# A helical minibinder against TusB

The binder covers a surface of TusB, a sulfurtransferase complex subunit from Methanomassiliicoccales, where an exposed helix lies beside strands of a sheet. Aromatic and aliphatic side chains fill the middle of this patch, and mostly acidic ones line its rim. Nothing here comes from a binding experiment; every structure and outcome is computed.

Target sequence: MRSKLFIMLKSPHEFTGYDLVRSMGEGAPSAALLFEDAVLFAANAKKGKEIGSVVKDVYVIKDDWEARGLPLAMPGFKIVDYSEAVDLIMERFEQTITV

Starting binder sequence: VSEEIEEKAAALLNALKAIYELSGEGDKEGEAIYAKIQRFLDREEDDDDEDEEDVLDKLQDLINIVLRMIGKFARQLAKEKGMDLSKKKK

Computed backbone of the complex, before any changes:
Amino acid sequence: MRSKLFIMLKSPHEFTGYDLVRSMGEGAPSAALLFEDAVLFAANAKKGKEIGSVVKDVYVIKDDWEARGLPLAMPGFKIVDYSEAVDLIMERFEQTITV
Amino acid sequence: VSEEIEEKAAALLNALKAIYELSGEGDKEGEAIYAKIQRFLDREEDDDDEDEEDVLDKLQDLINIVLRMIGKFARQLAKEKGMDLSKKKK
């Protein structure tokens, strides 16, 4: 099974892809990379736990996170800049999937 | 399919060139990203085992990141000049 990085843009209110992420990530280490309103998963412990239960790691785009100015509710989520996000996309995962 | 990879790679390199022109010399984040993308493109030319659709998906993800960086630098330039891009008068 190939490692997968799930690219997420939708807010926790709009996101409906938990079953897809769970099924596609089964059997391999997977992660989520949160852009735009998806960074709000890191500010909501309930929603953050839901997405964190279907992937091994959750990465949060620094610029999008800082723009919203909210307290971090999910201390296990990792804040990354664009250079680090490029590494994730290019080097750390075999496949990227936008959900 | 090989043509589609070449098209996306060219679009990506052109977008990076725009960042360089907007940020000026010495933007370390842009230079680091350029070097990483160039290394990625060089590796894909040497590795025929890579799934072409996966490469195309990654190239699109990188293009989207670079476009976000262009927007970031444009807003920084507007702030330095005291401009509000949303209220530009003509």

The binder has 90 residues and meets the target mainly through helices 2 and 3. Each mutant is made from the running best and compared with it, beginning with the starting design.

## Helix 3 and the loop leading into it

Incorporating K58I is predicted to reduce affinity sharply. The binder's lysine lies against target I89 and T96 and hydrogen bonds to the backbone of I89 and F93, where the target helix ends. With isoleucine, the binder can no longer be placed reliably. My inference is that lysine caps exposed carbonyls there, which a short, nonpolar side chain cannot do.

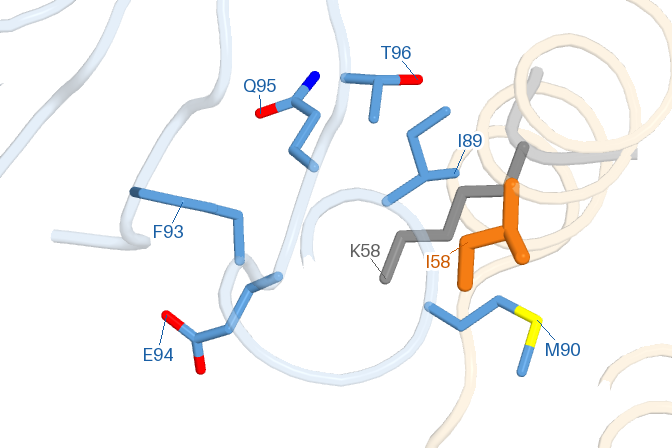
K58I laid onto the earlier pose near target I89, F93 and T96, with the old side chain gray, the new one orange and target residues blue. These views use one predicted model apiece and draw its polar contacts as dashes; a bond that most other predictions lack is treated as absent in the text.

All told, the D49N+D54N+K72A mutant is expected to bind more weakly. Binder position 49 makes no lasting contact either way. N54 trades a salt bridge with target R2 for a hydrogen bond to the E94 backbone and contact with Q95, while A72 gives up a salt bridge with target D63. Losing two ion pairs could explain the decline, though I cannot apportion it among the mutations.

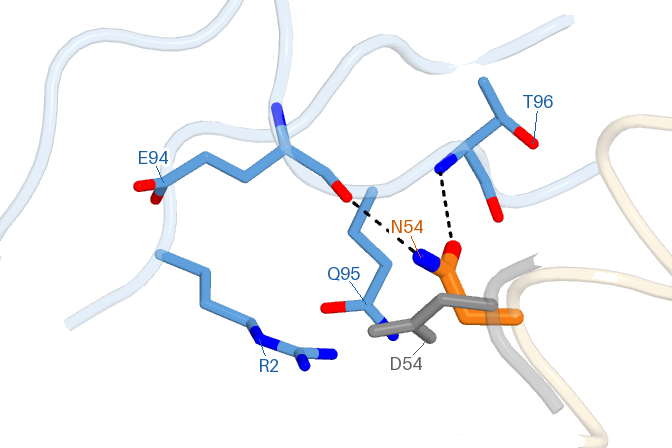
D54N beside target R2, E94, Q95 and T96.

For E50D, the predicted consequence for complex formation is essentially nil. Neither acid holds a contact with the target from this binder loop position, so shortening the side chain probably has little to disturb. The starting design remains the running best.

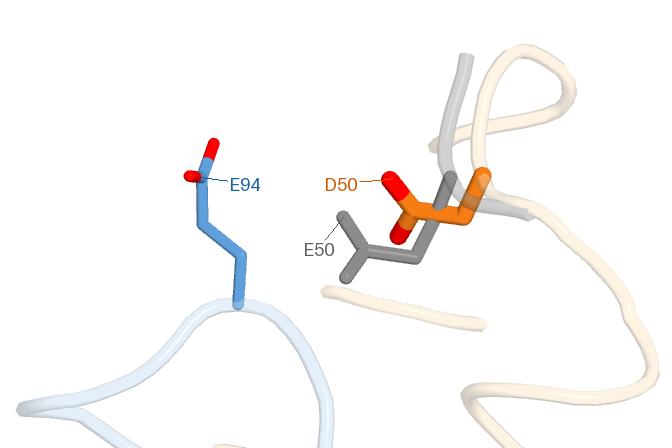
E50D with target E94.

## Along the target helix

In the calculations, K36G is predicted to weaken binding severely. From binder helix 2, K36 hydrogen bonds to target S83, lies across V86 and M90, and pairs with D87. The glycine mutant has no trustworthy docked arrangement. Glycine removes the side chain that makes those contacts and also tends to destabilize helices, and either effect could contribute.

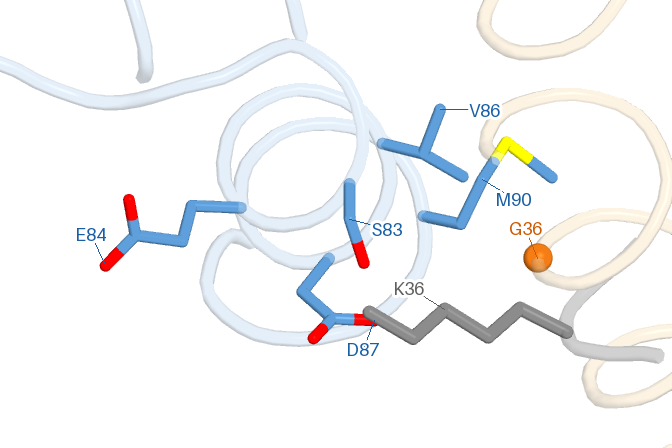
K36G opposite target S83, V86, D87 and M90.

From what the model says, F40M+D57N+I65V likely diminishes binding. Binder M40 still meets target M90, and N57 grazes T96 much as the aspartate does. The clearest difference is on helix 3, where V65 keeps target F35 and Y82 but loses A85 and V86. Valine may underfill this hydrophobic hollow, although the mutation is not tested alone.

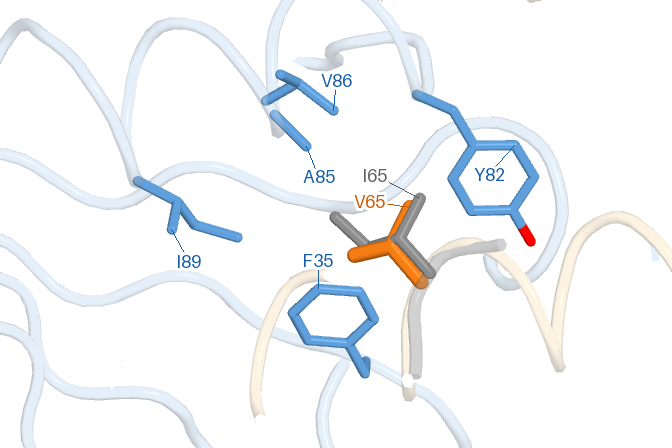
I65V among target F35, Y82, A85, V86 and I89.

Incorporating I37Y+D54W+K58Y is expected to cut affinity drastically. In the running best, I37 skims target V86 and M90, D54 pairs with target R2, and K58 bonds to the end of the target helix. With three large aromatics in their place, no dependable complex emerges. Crowding is plausible, and the loss of K58 echoes K58I.

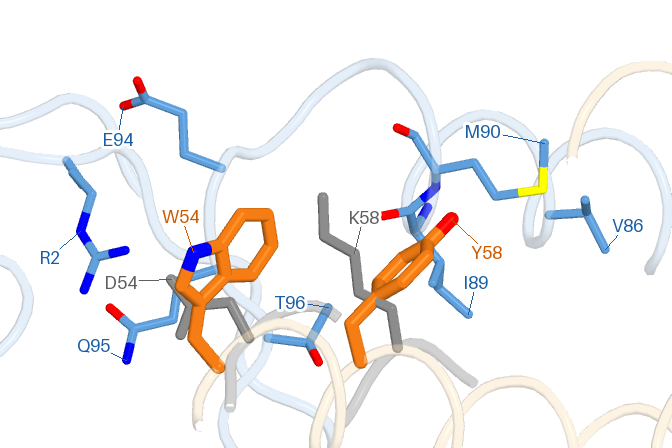
K58Y and D54W laid onto the earlier pose, near target R2, I89, E94 and T96.

On balance, R39L+D57Y is modelled as a weaker binder. Leucine on helix 2 cannot keep the arginine's salt bridge to target E91, and the tyrosine on helix 3 only brushes target T96. Two hydrophobic side chains thus arrive without finding much to bury themselves against, which may matter as much as the lost charge pair.

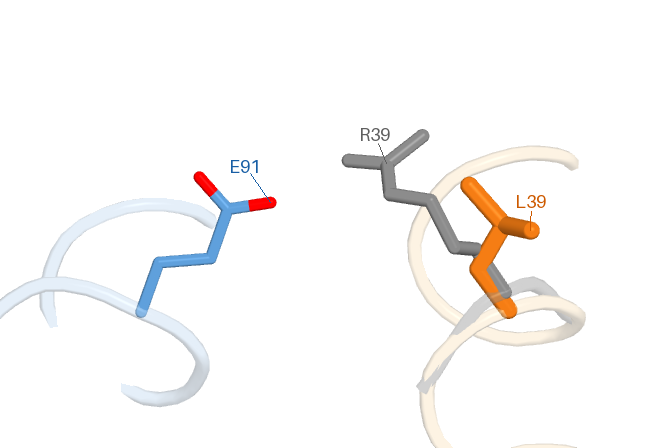
R39L with target E91.

## Behind the binding face

The computed consequence of I19L is a gain in binding, and this mutant becomes the running best. Position 19 is on binder helix 1, where neither side chain keeps contact with the target. Elsewhere, binder R68 gains packing against target E36, while R39 loses its bridge to target E91. A shift in how the binder's helices pack is conceivable, but the contacts do not explain the gain.

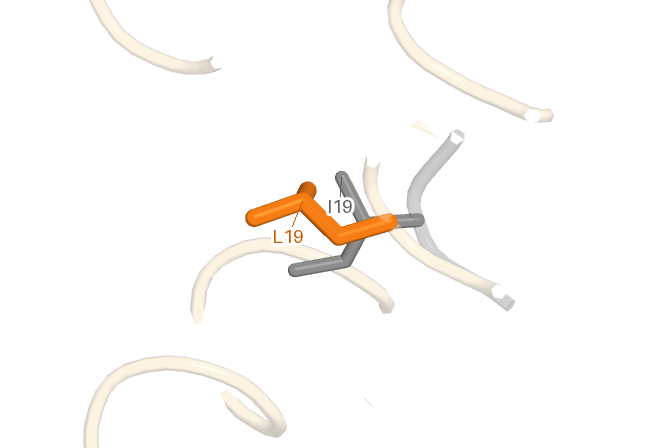
I19L, with no target residue near enough to be drawn.

## The hydrophobic middle and the neighbouring strands

I33K+L62V is predicted to weaken binding greatly. Binder I33 normally rests on target Y82, S83 and V86, and L62 on target V86, I89 and M90, so both helices meet around the same valine. The mutant cannot be docked with any certainty. Pushing a charge into this patch looks costly, but the smaller side chain at 62 is a simultaneous change.

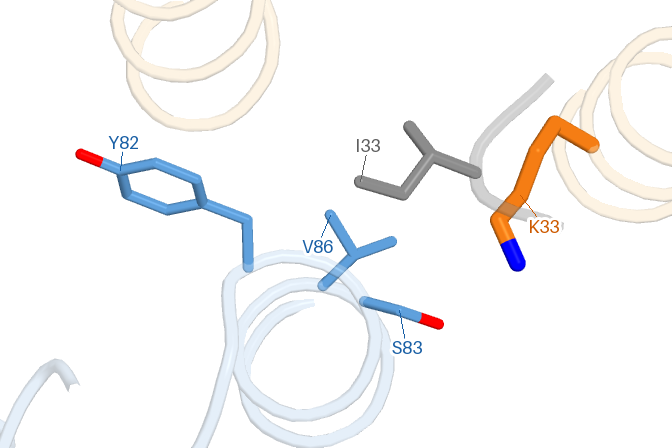
I33K laid onto the earlier pose, facing target Y82, S83 and V86.

According to the model, D57T+D61V likely enhances binding, and both mutations are carried forward. Binder T57 now sits against target T96. V61 gives up the aspartate's hydrogen bond to T96 but keeps target I89 and reaches I7 in the sheet. Nearby, binder D51 takes over the target R2 salt bridge from D54, which bonds to the T96 backbone. I suspect this largely nonpolar strip prefers small uncharged side chains to carboxylates, which are expensive to take out of water.

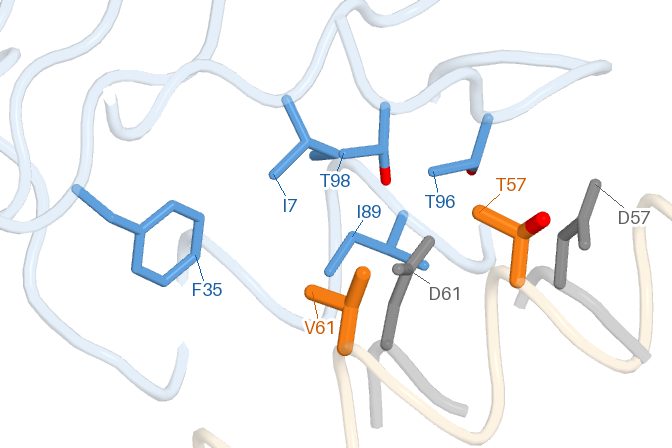
D61V and D57T beside target I7, F35, I89, T96 and T98.

Introducing L62E is predicted to lower affinity steeply. The glutamate still touches target V86 and M90 but loses the leucine's contact with I89. Here a single mutation is responsible, and the likely reason is a charge buried among three hydrophobic side chains with no partner to offset it.

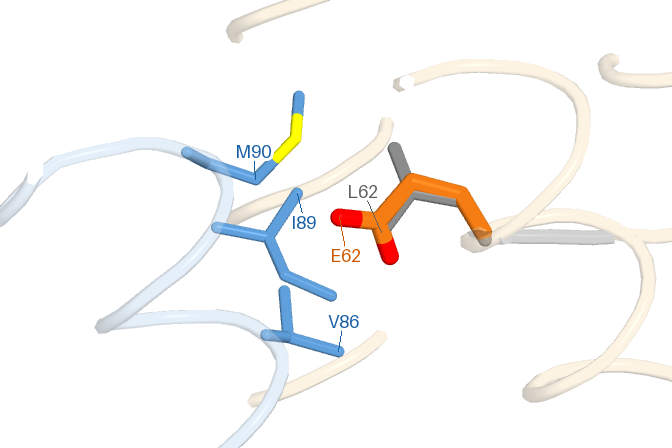
L62E against target V86, I89 and M90.

## The acidic rim and the packing beside it

Taken together, F40L+R68K gives weaker predicted binding. Binder L40 still contacts target M90, and K68 retains the arginine's salt bridges to target E36 and D64 and its contact with Y82. Contacts along helix 2 shift, with binder K36 losing its hydrogen bond to the target S83 backbone. Leucine may cover the methionine less well than an aromatic ring, but this pair alone cannot show that.

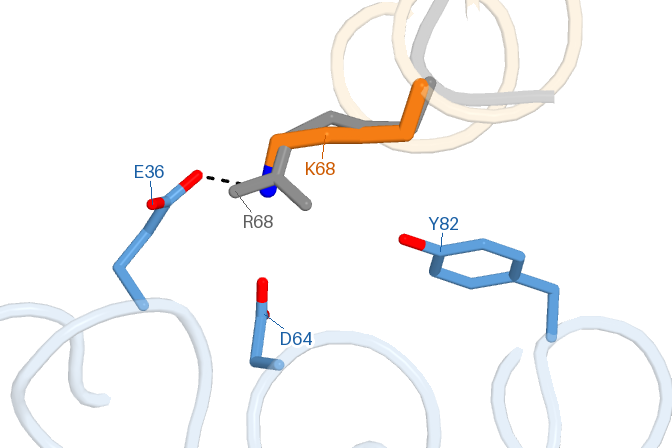
R68K near target E36, D64 and Y82.

For K36R+D54E+K72Q, the computed result is a large loss of binding. Binder R36 keeps the hydrogen bonds to target S83 but loses the salt bridge to D87. E54 leaves target Q95 and T96 to pair with R2, and Q72 offers target D63 a hydrogen bond in place of a salt bridge. A looser hold on two rim acids is a reasonable explanation, with the individual shares unknown.

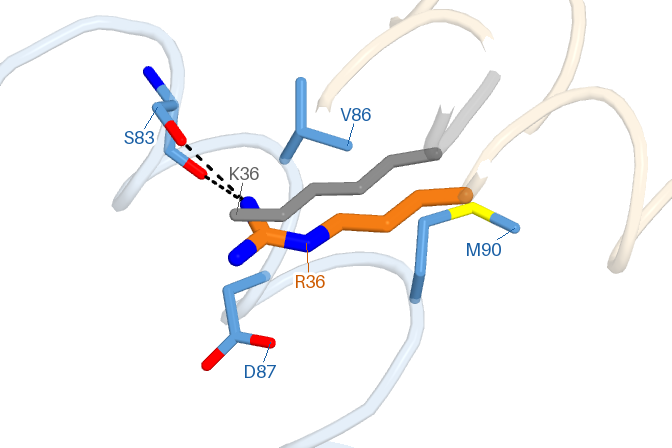
K36R facing target S83, V86, D87 and M90.

On its own, R68K is predicted to leave binding about unchanged, and it is not kept. The lysine holds target E36 and Y82, though here it misses D64. Either positive side chain seems to serve, which points to F40L as the probable liability in F40L+R68K.

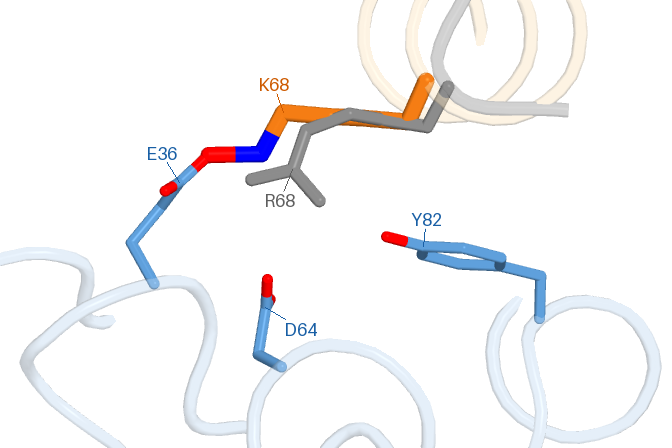
R68K with target E36, D64 and Y82.

The model suggests that A32V+I33T diminishes binding. Binder V32 makes fuller contact with target S83 than alanine does, and T33 keeps target Y82 and S83 while adding a hydrogen bond to the S83 backbone. Across the interface, however, binder L62 loses target I89. The new polar contact may not repay the loss of isoleucine's hydrophobic surface.

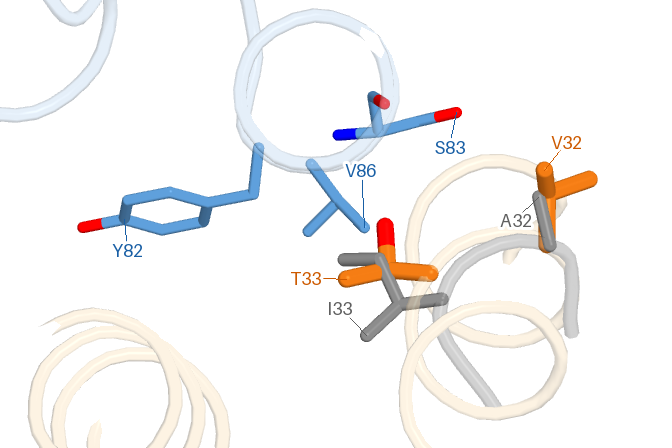
I33T and A32V beside target Y82, S83 and V86.

Incorporating I33T+F40L+R68K is expected to reduce affinity greatly. Binder L40 and K68 keep their partners, but T33 leaves target Y82 and S83 for V86, and binder K36 loses its hydrogen bonds to S83. The drop exceeds that of F40L+R68K on the same running best, which implicates I33T and supports a need for hydrophobic bulk at 33.

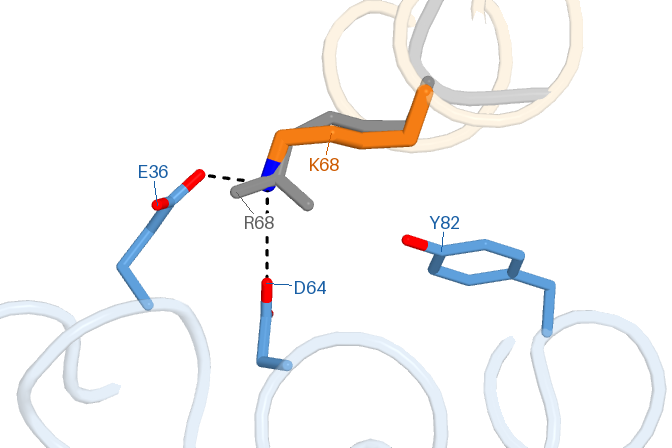
R68K in the triple mutant, with target E36, D64 and Y82.

All told, E29V+L62F+K72Q is computed to bind far more weakly. V29 removes a binder acid from beside target D81, but also gives up a hydrogen bond to the Y82 backbone and finds no replacement. F62 touches the same target residues as leucine, and Q72 again loses the charge pairing with target D63. Binder I33 comes away from target Y82 and S83. Perhaps the larger ring props helix 2 off the surface, or perhaps E29 helps hold it down.

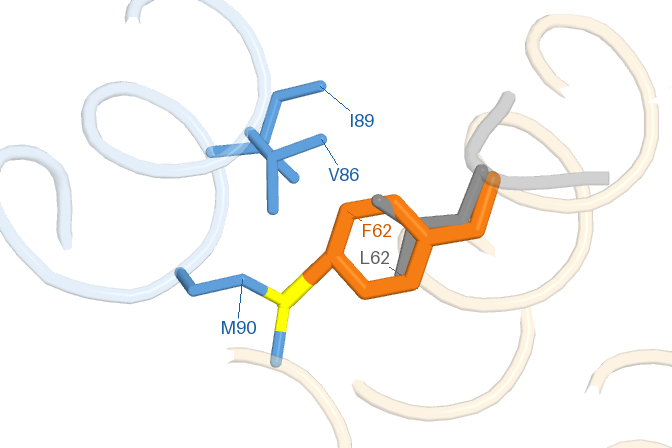
L62F among target V86, I89 and M90.

With D54N+L62V+R68K, the predicted effect is a gain in binding, and all three mutations enter the running best. Binder N54 keeps target Q95 and the T96 backbone and adds a hydrogen bond to the E94 backbone. V62 still reaches target V86, I89 and M90, while K68 pairs with target E36 and D64. On helix 2, I33 regains target V86 and I37 moves onto M90, although K36 lets go of S83.

An amide can donate a hydrogen bond where aspartate cannot, and valine may let the helices settle closer. Still, each of these mutations also appears in a mutant that fares worse, so the credit belongs to the combination. The tolerance of valine here does make I33K the likelier culprit in I33K+L62V.

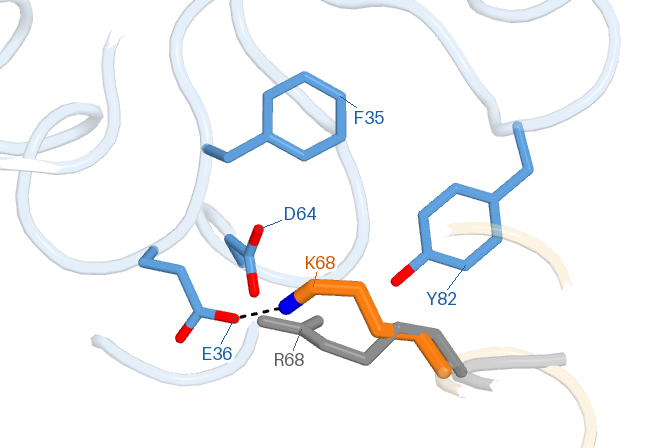
R68K surrounded by target F35, E36, D64 and Y82.

Y20K+R39K is predicted to make no real difference to binding, and the running best stands. Position 20, on binder helix 1, has no persistent target contact before or after. R39 is again paired with target E91 in the running best, and lysine preserves that bridge, so the charge appears to be enough.

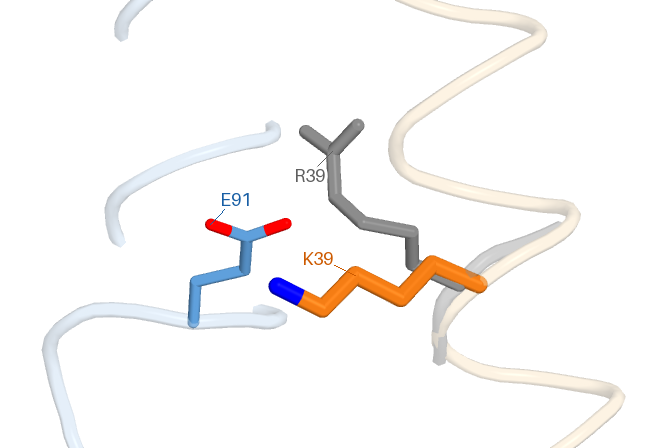
R39K opposite target E91.

## The interface as a whole

The best design overall is I19L+D54N+D57T+D61V+L62V+R68K. It is predicted to bind far better than the starting design, and its interface is modelled with confidence.

Final binder sequence: VSEEIEEKAAALLNALKALYELSGEGDKEGEAIYAKIQRFLDREEDDDDEDEENVLTKLQVVINIVLKMIGKFARQLAKEKGMDLSKKKK

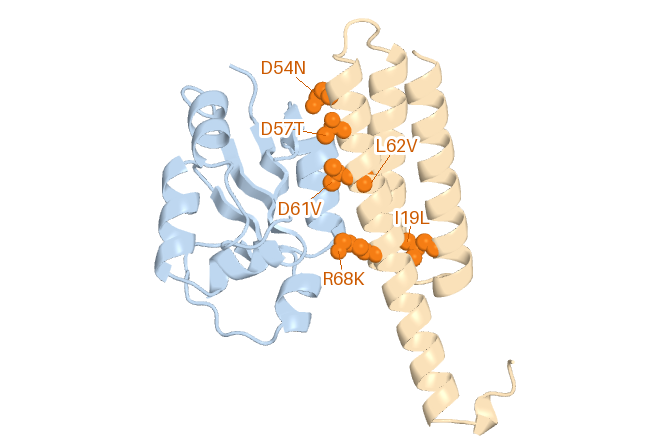
The final complex, with the target pale blue, the binder pale orange and side chains that differ from the start as orange spheres.

The predictions favor a binder that covers target F35, Y82, V86, I89 and M90 with well-fitted hydrophobic side chains: isoleucine at binder positions 33 and 65, phenylalanine at 40, and valine or leucine at 62. Toward the target's strands they favor small uncharged residues, T57 and V61 together, with N54 bonding to the backbone in the final combination. Leucine at 19 is also preferred, for reasons the interface does not reveal.

Around that middle, they favor lysine at binder position 58 against the end of the target helix, lysines at 36 and 72 beside target D87 and D63, and either lysine or arginine at 39 and 68. They argue most clearly against replacing K58, cutting K36 back to glycine, burying a charge at 62, and making 33 polar. Added aromatic bulk also looks unpromising, although that evidence comes only from mutants with several changes.